# A helical minibinder against an SMI1/KNR4 family protein

The target, an SMI1/KNR4 family protein from Gammaproteobacteria: MVCLSIKTNKELVNLQARYESGECMDIKDVVLILRDKHEPTPKPLRLPTEQEVNLAEQDLSFKFPEQYRYFVLNASNVVFGIREPGLVLPDMLPYLNLRVIAIDGWEAGVPKDFLSFCTDNGNYFTISNGGDIGYFDHDDGCHSILGGEFKDWIIEDWLELEDHS

The starting design, a 65-residue minibinder: KELTPEERARALKKQKKNWTQVERNMGHLMKEYRKDPKSELTLHPIEINKRKMADIMAKIKALEQ

Structure prediction before any mutation:
């Protein structure tokens, strides 16, 4: 059996070099970087199972787009920076609970074909079934499309690795 | 690296926005904490958020110099 920690570290160095050279990354590459950025926590959360994700989709009547589903299964337990995307685990506090965030977003006026997946000072980052990223501003009640894919949201809005000013 | 005054102002505004977000999250945590002060569901997130608040304040103080 190959030593996974040595192989993993070499993969992370290579991914960082590719990112610094401006190469396009896929969601799997971004998740590896995100997991490497995981901040120390006293009691880290586990990742949800596939069955838990399937039940969340059924409960919300919302099919998760491919990149978001991959993130939920592989890195949704990451603690990093300021953003705290909603979690699919049982017994989550309301402000971290994806179901609560989603329902609150729809009640606030987020279109039914968009899922509110992360709060932003009373506003919401949203995602469609097709993977379009949106933003709901509670001050004017407007929902707008931001552009980019979910992986770009992780890179630009969560990890802040690119200048997005 | 030395920031321009404009870059410093944008960074400071961003950190103050981050403070507001973490303060809001801490408010939610404190409501749940008061209901059940021994629950591990609130104690660990409270500790994480205390560290985030300290980090943000340090950045604000550095930018205001």
């Amino acid at each position: 059996m190959v030593c996974l920690s040595i192989k993993t570290n070499k993969e992370l160095v290579n991914l960082q070099a590719r990112y610094e050279s401006g190469e396009c990354m896929d969601i799997k590459d971004v998740v590896l970087i995100l997991r490497d950025k995981h901040e120390p926590t006293p009691k880290p959360l586990r990742l949800p199972t596939e069955q838990e994700v399937n039940l969340a989709e059924q409960d919300l009547s919302f099919k998760f787009p491919e990149q978001y589903r991959y993130f939920v299964l592989n890195a949704s337990n990451v603690v990093f920076g300021i953003r705290e995307p909603g979690l699919v685990l049982p017994d989550m506090l309301p402000y971290l609970n994806l179901r609560v965030i989603a329902i609150d977003g729809w009640e606030a006026g987020v279109p039914k074909d968009f899922l509110s997946f992360c709060t932003d000072n009373g506003n919401y980052f949203t995602i469609s079934n097709g993977g379009d990223i949106g933003y709901f501003d509670h001050d004017d009640g407007c929902h707008s499309i931001l552009g980019g894919e979910f992986k770009d949201w992780i890179i630009e809005d969560w990890l802040e690795l690119e200048d997005h000013s | 690296k030395e920031l321009t005054p404009e870059e410093r102002a944008r960074a400071l505004k961003k950190q103050k926005k981050n403070w507001t977000q973490v303060e809001r999250n801490m408010g939610h945590l404190m409501k749940e904490y008061r209901k059940d002060p021994k629950s591990e569901l609130t104690l660990h997130p409270i500790e994480i958020n205390k560290r985030k608040m300290a980090d943000i304040m340090a950045k604000i103080k550095a930018l205001e110099q």

The modelled site consisted mostly of target loops. The binder's first helix lay across target I82, D120, N121, L93 and Y95, while its second faced the target's P40–K43 stretch and reached G81 and E84. All structures and outcomes described here were computed, and none was measured. Each design made one replacement in the template, meaning the best design up to that point, and was compared with it.

## The target's G81–E84 loop, N121 and L93

K52A, in the binder's second helix, was predicted to be very harmful. The lysine had formed a salt bridge with target E84 and a hydrogen bond to the backbone of target G81. Alanine has neither the reach nor the charged tip for these bonds, and the design could not be placed reliably on the target.

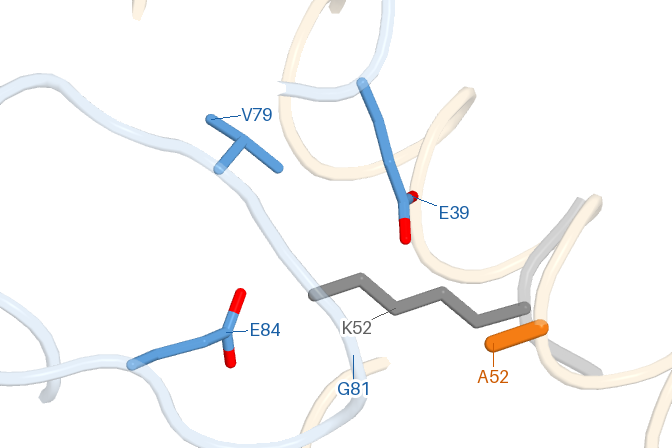
K52A near target E39, G81 and E84, with the old side chain in gray, the new one in orange and target residues in blue. These views use one predicted model apiece and draw its polar contacts as dashes; the text goes by what most predictions agree on, which may be fewer bonds.

In the first helix, Q21S was also predicted to be very harmful. The glutamine had rested against target I82 and N121, with one hydrogen bond from its own backbone to N121 and another to that residue's backbone. The serine design had no dependable binding mode, perhaps because so short a side chain could not span the same space.

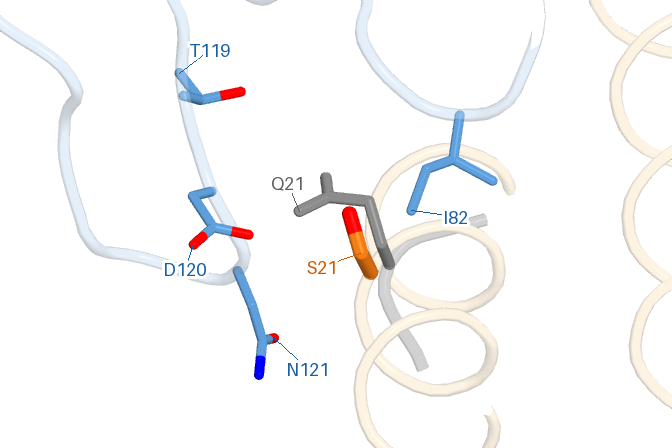
Q21S beside target I82, D120 and N121.

The prediction for E32Q, near the end of the first helix, was that it would be harmful. The glutamate had lain against target L93, and with glutamine the binder's position became uncertain. The two side chains are nearly the same shape, so this contact did not explain the loss.

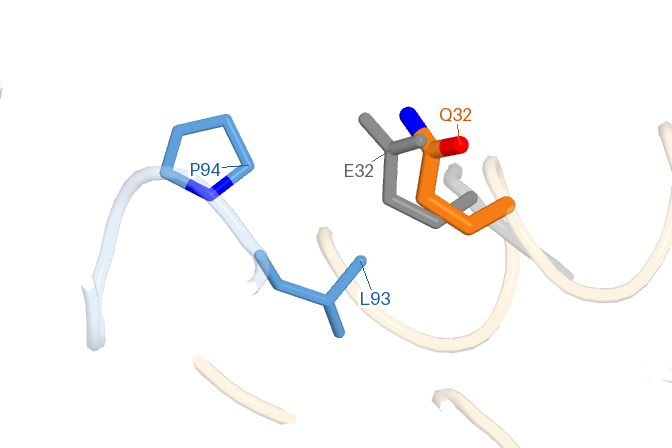
E32Q beside target L93 and P94.

K52L was predicted to be harmful, though less so than alanine. Leucine offers more bulk, but it cannot reproduce lysine's bonds to target G81 and E84, and again no reliable arrangement emerged. The starting design remained the template.

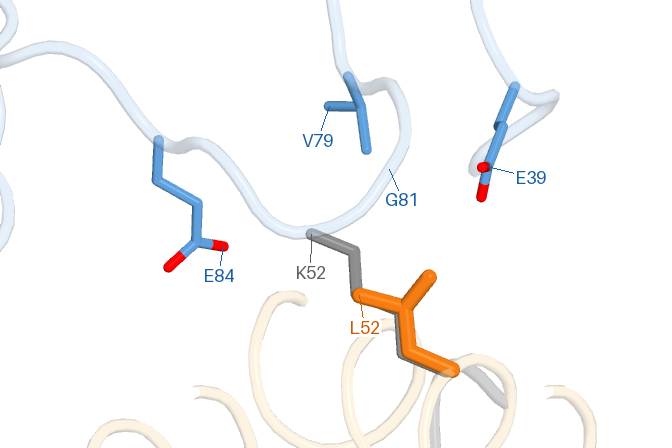
K52L near target E39, G81 and E84.

## Target I82 and the surrounding surface

V22L, midway along the first helix, was predicted to be helpful. Both valine and leucine touched target I82, and in the new model binder E32 also reached target P94. Leucine's extra length may have fitted the hydrophobic I82 better, and it is generally more comfortable in a helix than valine. This design became the template.

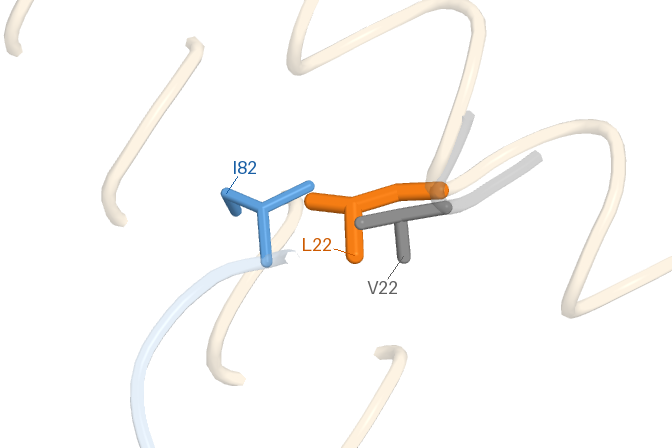
V22L beside target I82.

D55T, in the second helix, was predicted to be harmless but no improvement. Neither aspartate nor threonine made a consistent contact with the target, which probably explains why removing the charge mattered little. The aspartate was kept.

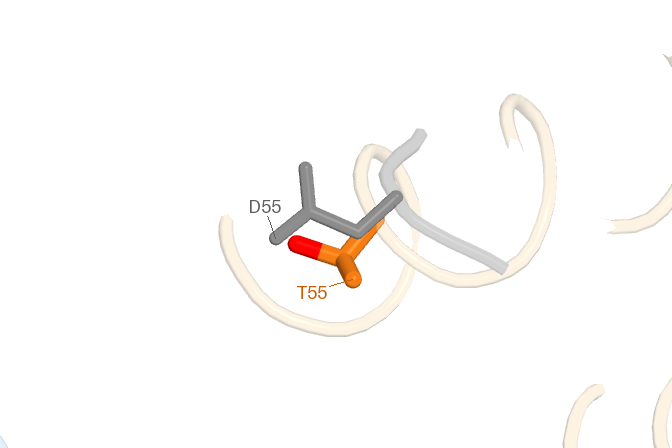
D55T, with no target residue close enough to be drawn.

Reversing a charge with E32R was predicted to be very harmful. The template's glutamate had touched target L93 and P94, whereas the arginine design found no convincing placement. Together with E32Q, this suggested that the negative charge mattered. No salt bridge to the target accounted for that, and the reason remained unclear.

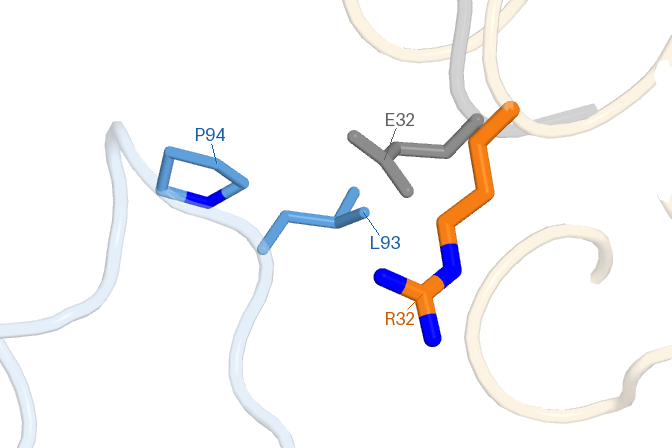
E32R beside target L93 and P94.

For K17R, in the first helix, the predicted effect was neutral. Arginine preserved the lysine's salt bridge with target D120 and the hydrogen bond from the binder backbone to target N121. The lysine had also sat near the like charge of target R83, which arginine avoided without evident benefit. The template kept its lysine.

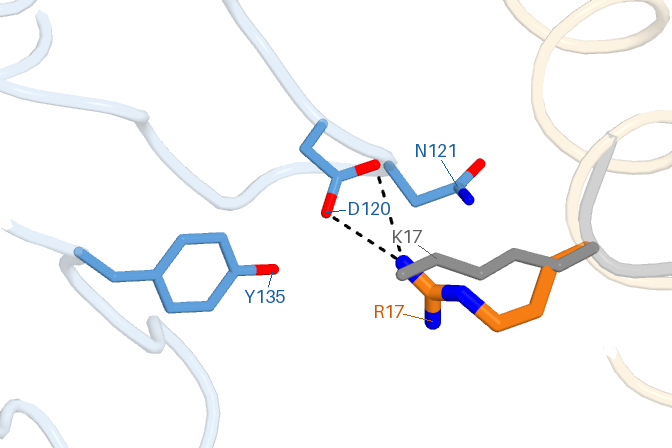
K17R near target D120, N121 and Y135.

K52P was predicted to be very harmful. In this template the lysine still bonded to the backbone of target G81, but its salt bridge was with target E39. Proline can make neither bond and tends to disrupt a helix, and the modelled complex was unreliable. The loss of lysine's long, charged side chain was the likeliest cause common to alanine, leucine and proline.

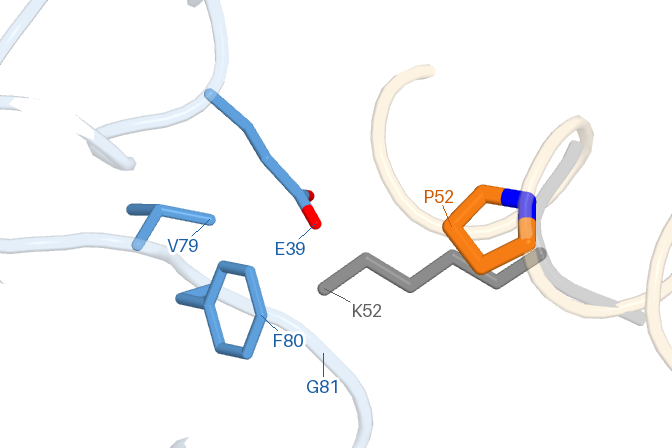
K52P laid onto the earlier design's pose, near target E39, V79, F80 and G81.

## The target's P42–K43 and D120–G122 segments

H44Q, early in the second helix, was predicted to be very helpful. Histidine had leaned on target P42 and K43. Glutamine stayed against K43 and added a hydrogen bond to its backbone. Loops often leave backbone groups free to bond, and the flexible amide plausibly reached one that the stiffer ring had not. The template now carried V22L and H44Q.

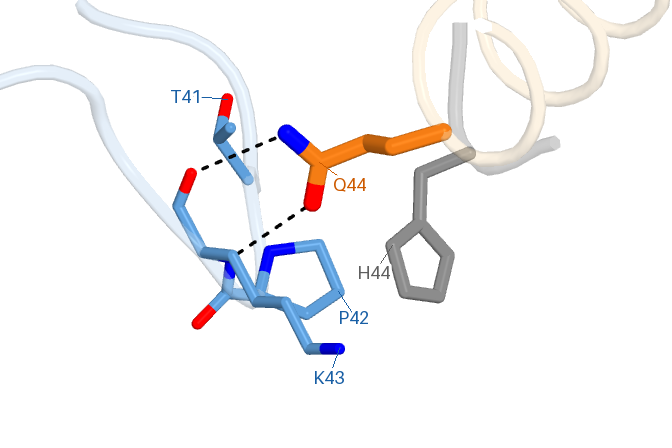
H44Q beside target T41, P42 and K43.

K17L was predicted to be harmless. Leucine gave up the salt bridge with target D120 but retained the hydrogen bond to target N121, which came from the binder's backbone. The salt bridge therefore seemed to contribute little. With nothing gained, the replacement was not adopted.

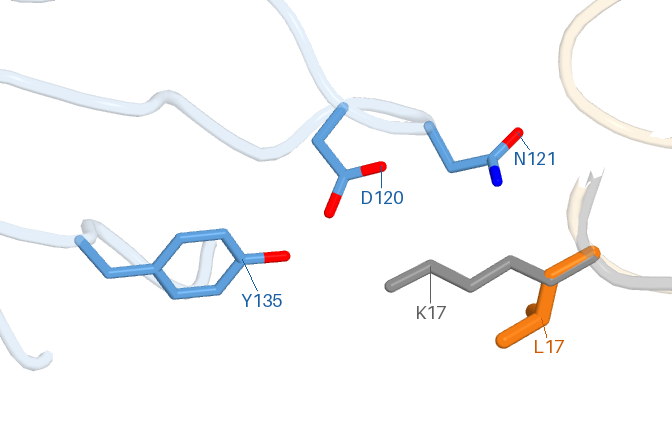
K17L near target D120, N121 and Y135.

Removing a side chain with Q44G was predicted to be harmful. Both the hydrogen bond and the packing with target K43 disappeared, and a new contact between binder I48 and target T41 did not compensate. This supported a direct role for the glutamine, although glycine may also have loosened the helix.

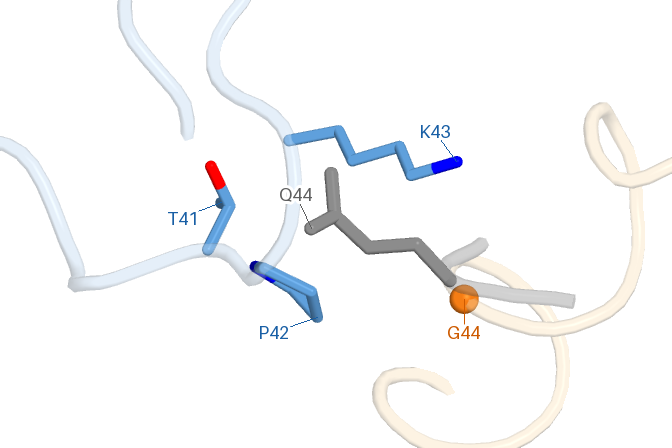
Q44G beside target T41, P42 and K43.

R24F, in the first helix, was predicted to be very harmful. Arginine had lain against target N121, and phenylalanine touched both N121 and G122, so the contacts alone did not explain the result. A rigid, nonpolar ring may have suited this polar loop less well than a flexible, charged chain.

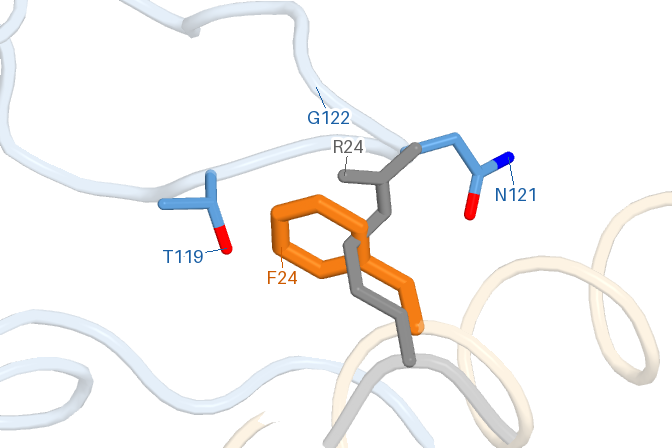
R24F beside target T119, N121 and G122.

The prediction classed Q21L as harmful. Leucine still touched target I82 and N121 and added D120, but both hydrogen bonds with N121 were gone. Elsewhere, binder I48 gained a contact with target T41, while the salt bridges from binder K17 to target D120 and binder K52 to target E39 were lost. Read alongside Q21S, this implied a need for both length and a polar tip, so the glutamine stayed.

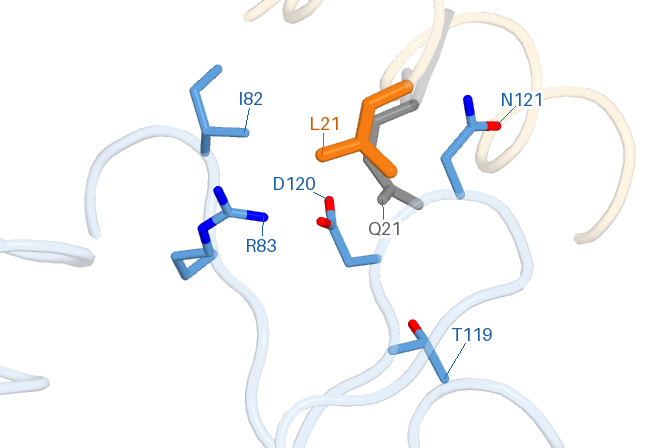
Q21L among target I82, R83, D120 and N121.

## Target M92–L96 and D120

P45F, in the second helix, was predicted to be helpful. Proline had only grazed target L93 and Y95, whereas phenylalanine settled against three target leucines, L45, L93 and L96. Binder L41 gained a contact with target M92 and binder I48 with target T41, while binder T42 left target L93. The ring probably covered hydrophobic surface that proline had left unused, and removing proline may also have steadied the helix. This design became the template.

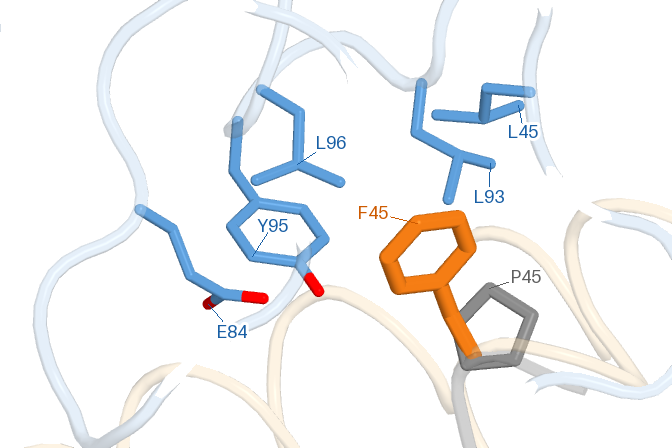
P45F among target L45, L93, Y95 and L96.

Repeated on this template, K17L was again predicted to be harmless. The salt bridge with target D120 gave way to a hydrogen bond from the binder backbone to target N121. The charge once more appeared dispensable, but leucine offered no advantage and was not carried forward.

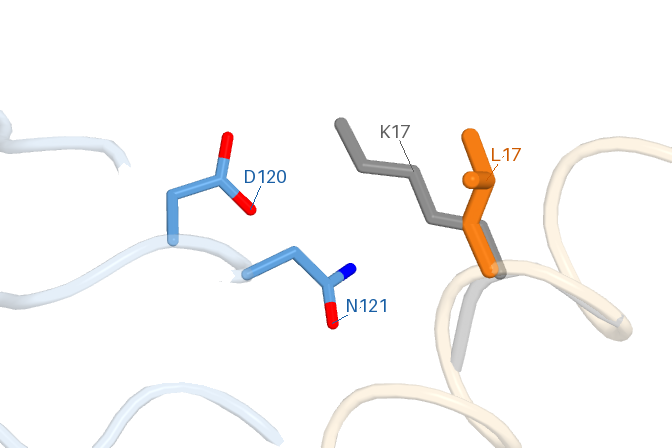
K17L beside target D120 and N121.

## The whole interface

The best design combined V22L, H44Q and P45F: KELTPEERARALKKQKKNWTQLERNMGHLMKEYRKDPKSELTLQFIEINKRKMADIMAKIKALEQ

It was predicted to bind far better than the starting design, and its interface was modelled with confidence.

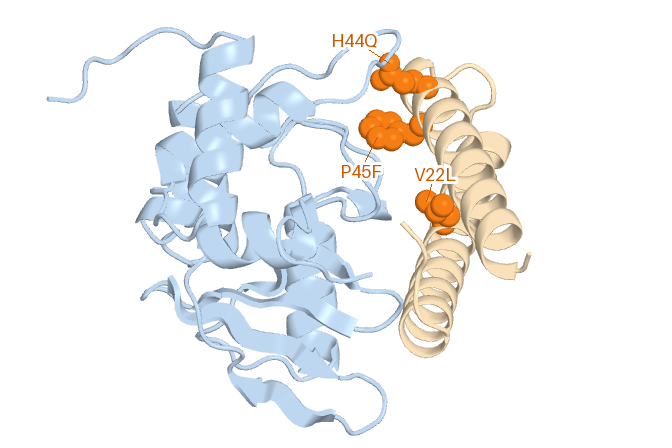
The final complex, with the target in pale blue, the binder in pale orange and the side chains that differ from the start as orange spheres.

## What the predictions favor

The predictions favored long polar side chains where the target's loops offered backbone groups to bond with. These were binder Q21 at target N121, binder Q44 at target K43, and binder K52 at target G81, where the lysine could also pair with E39 or E84. Short side chains fared worse at all three positions, as did leucine at 21 and 52 and proline at 52.

Larger hydrophobic residues were favored where the target itself was hydrophobic, with leucine at binder position 22 against target I82 and phenylalanine at 45 against target L45, L93 and L96. Binder H28 and L29 also covered target Y95, though neither was varied.

The predictions also favored keeping binder E32 over glutamine or arginine, and R24 over phenylalanine, for reasons the contacts left open. Binder position 17 accepted arginine or leucine, and 55 accepted threonine, so these looked the safest places to vary.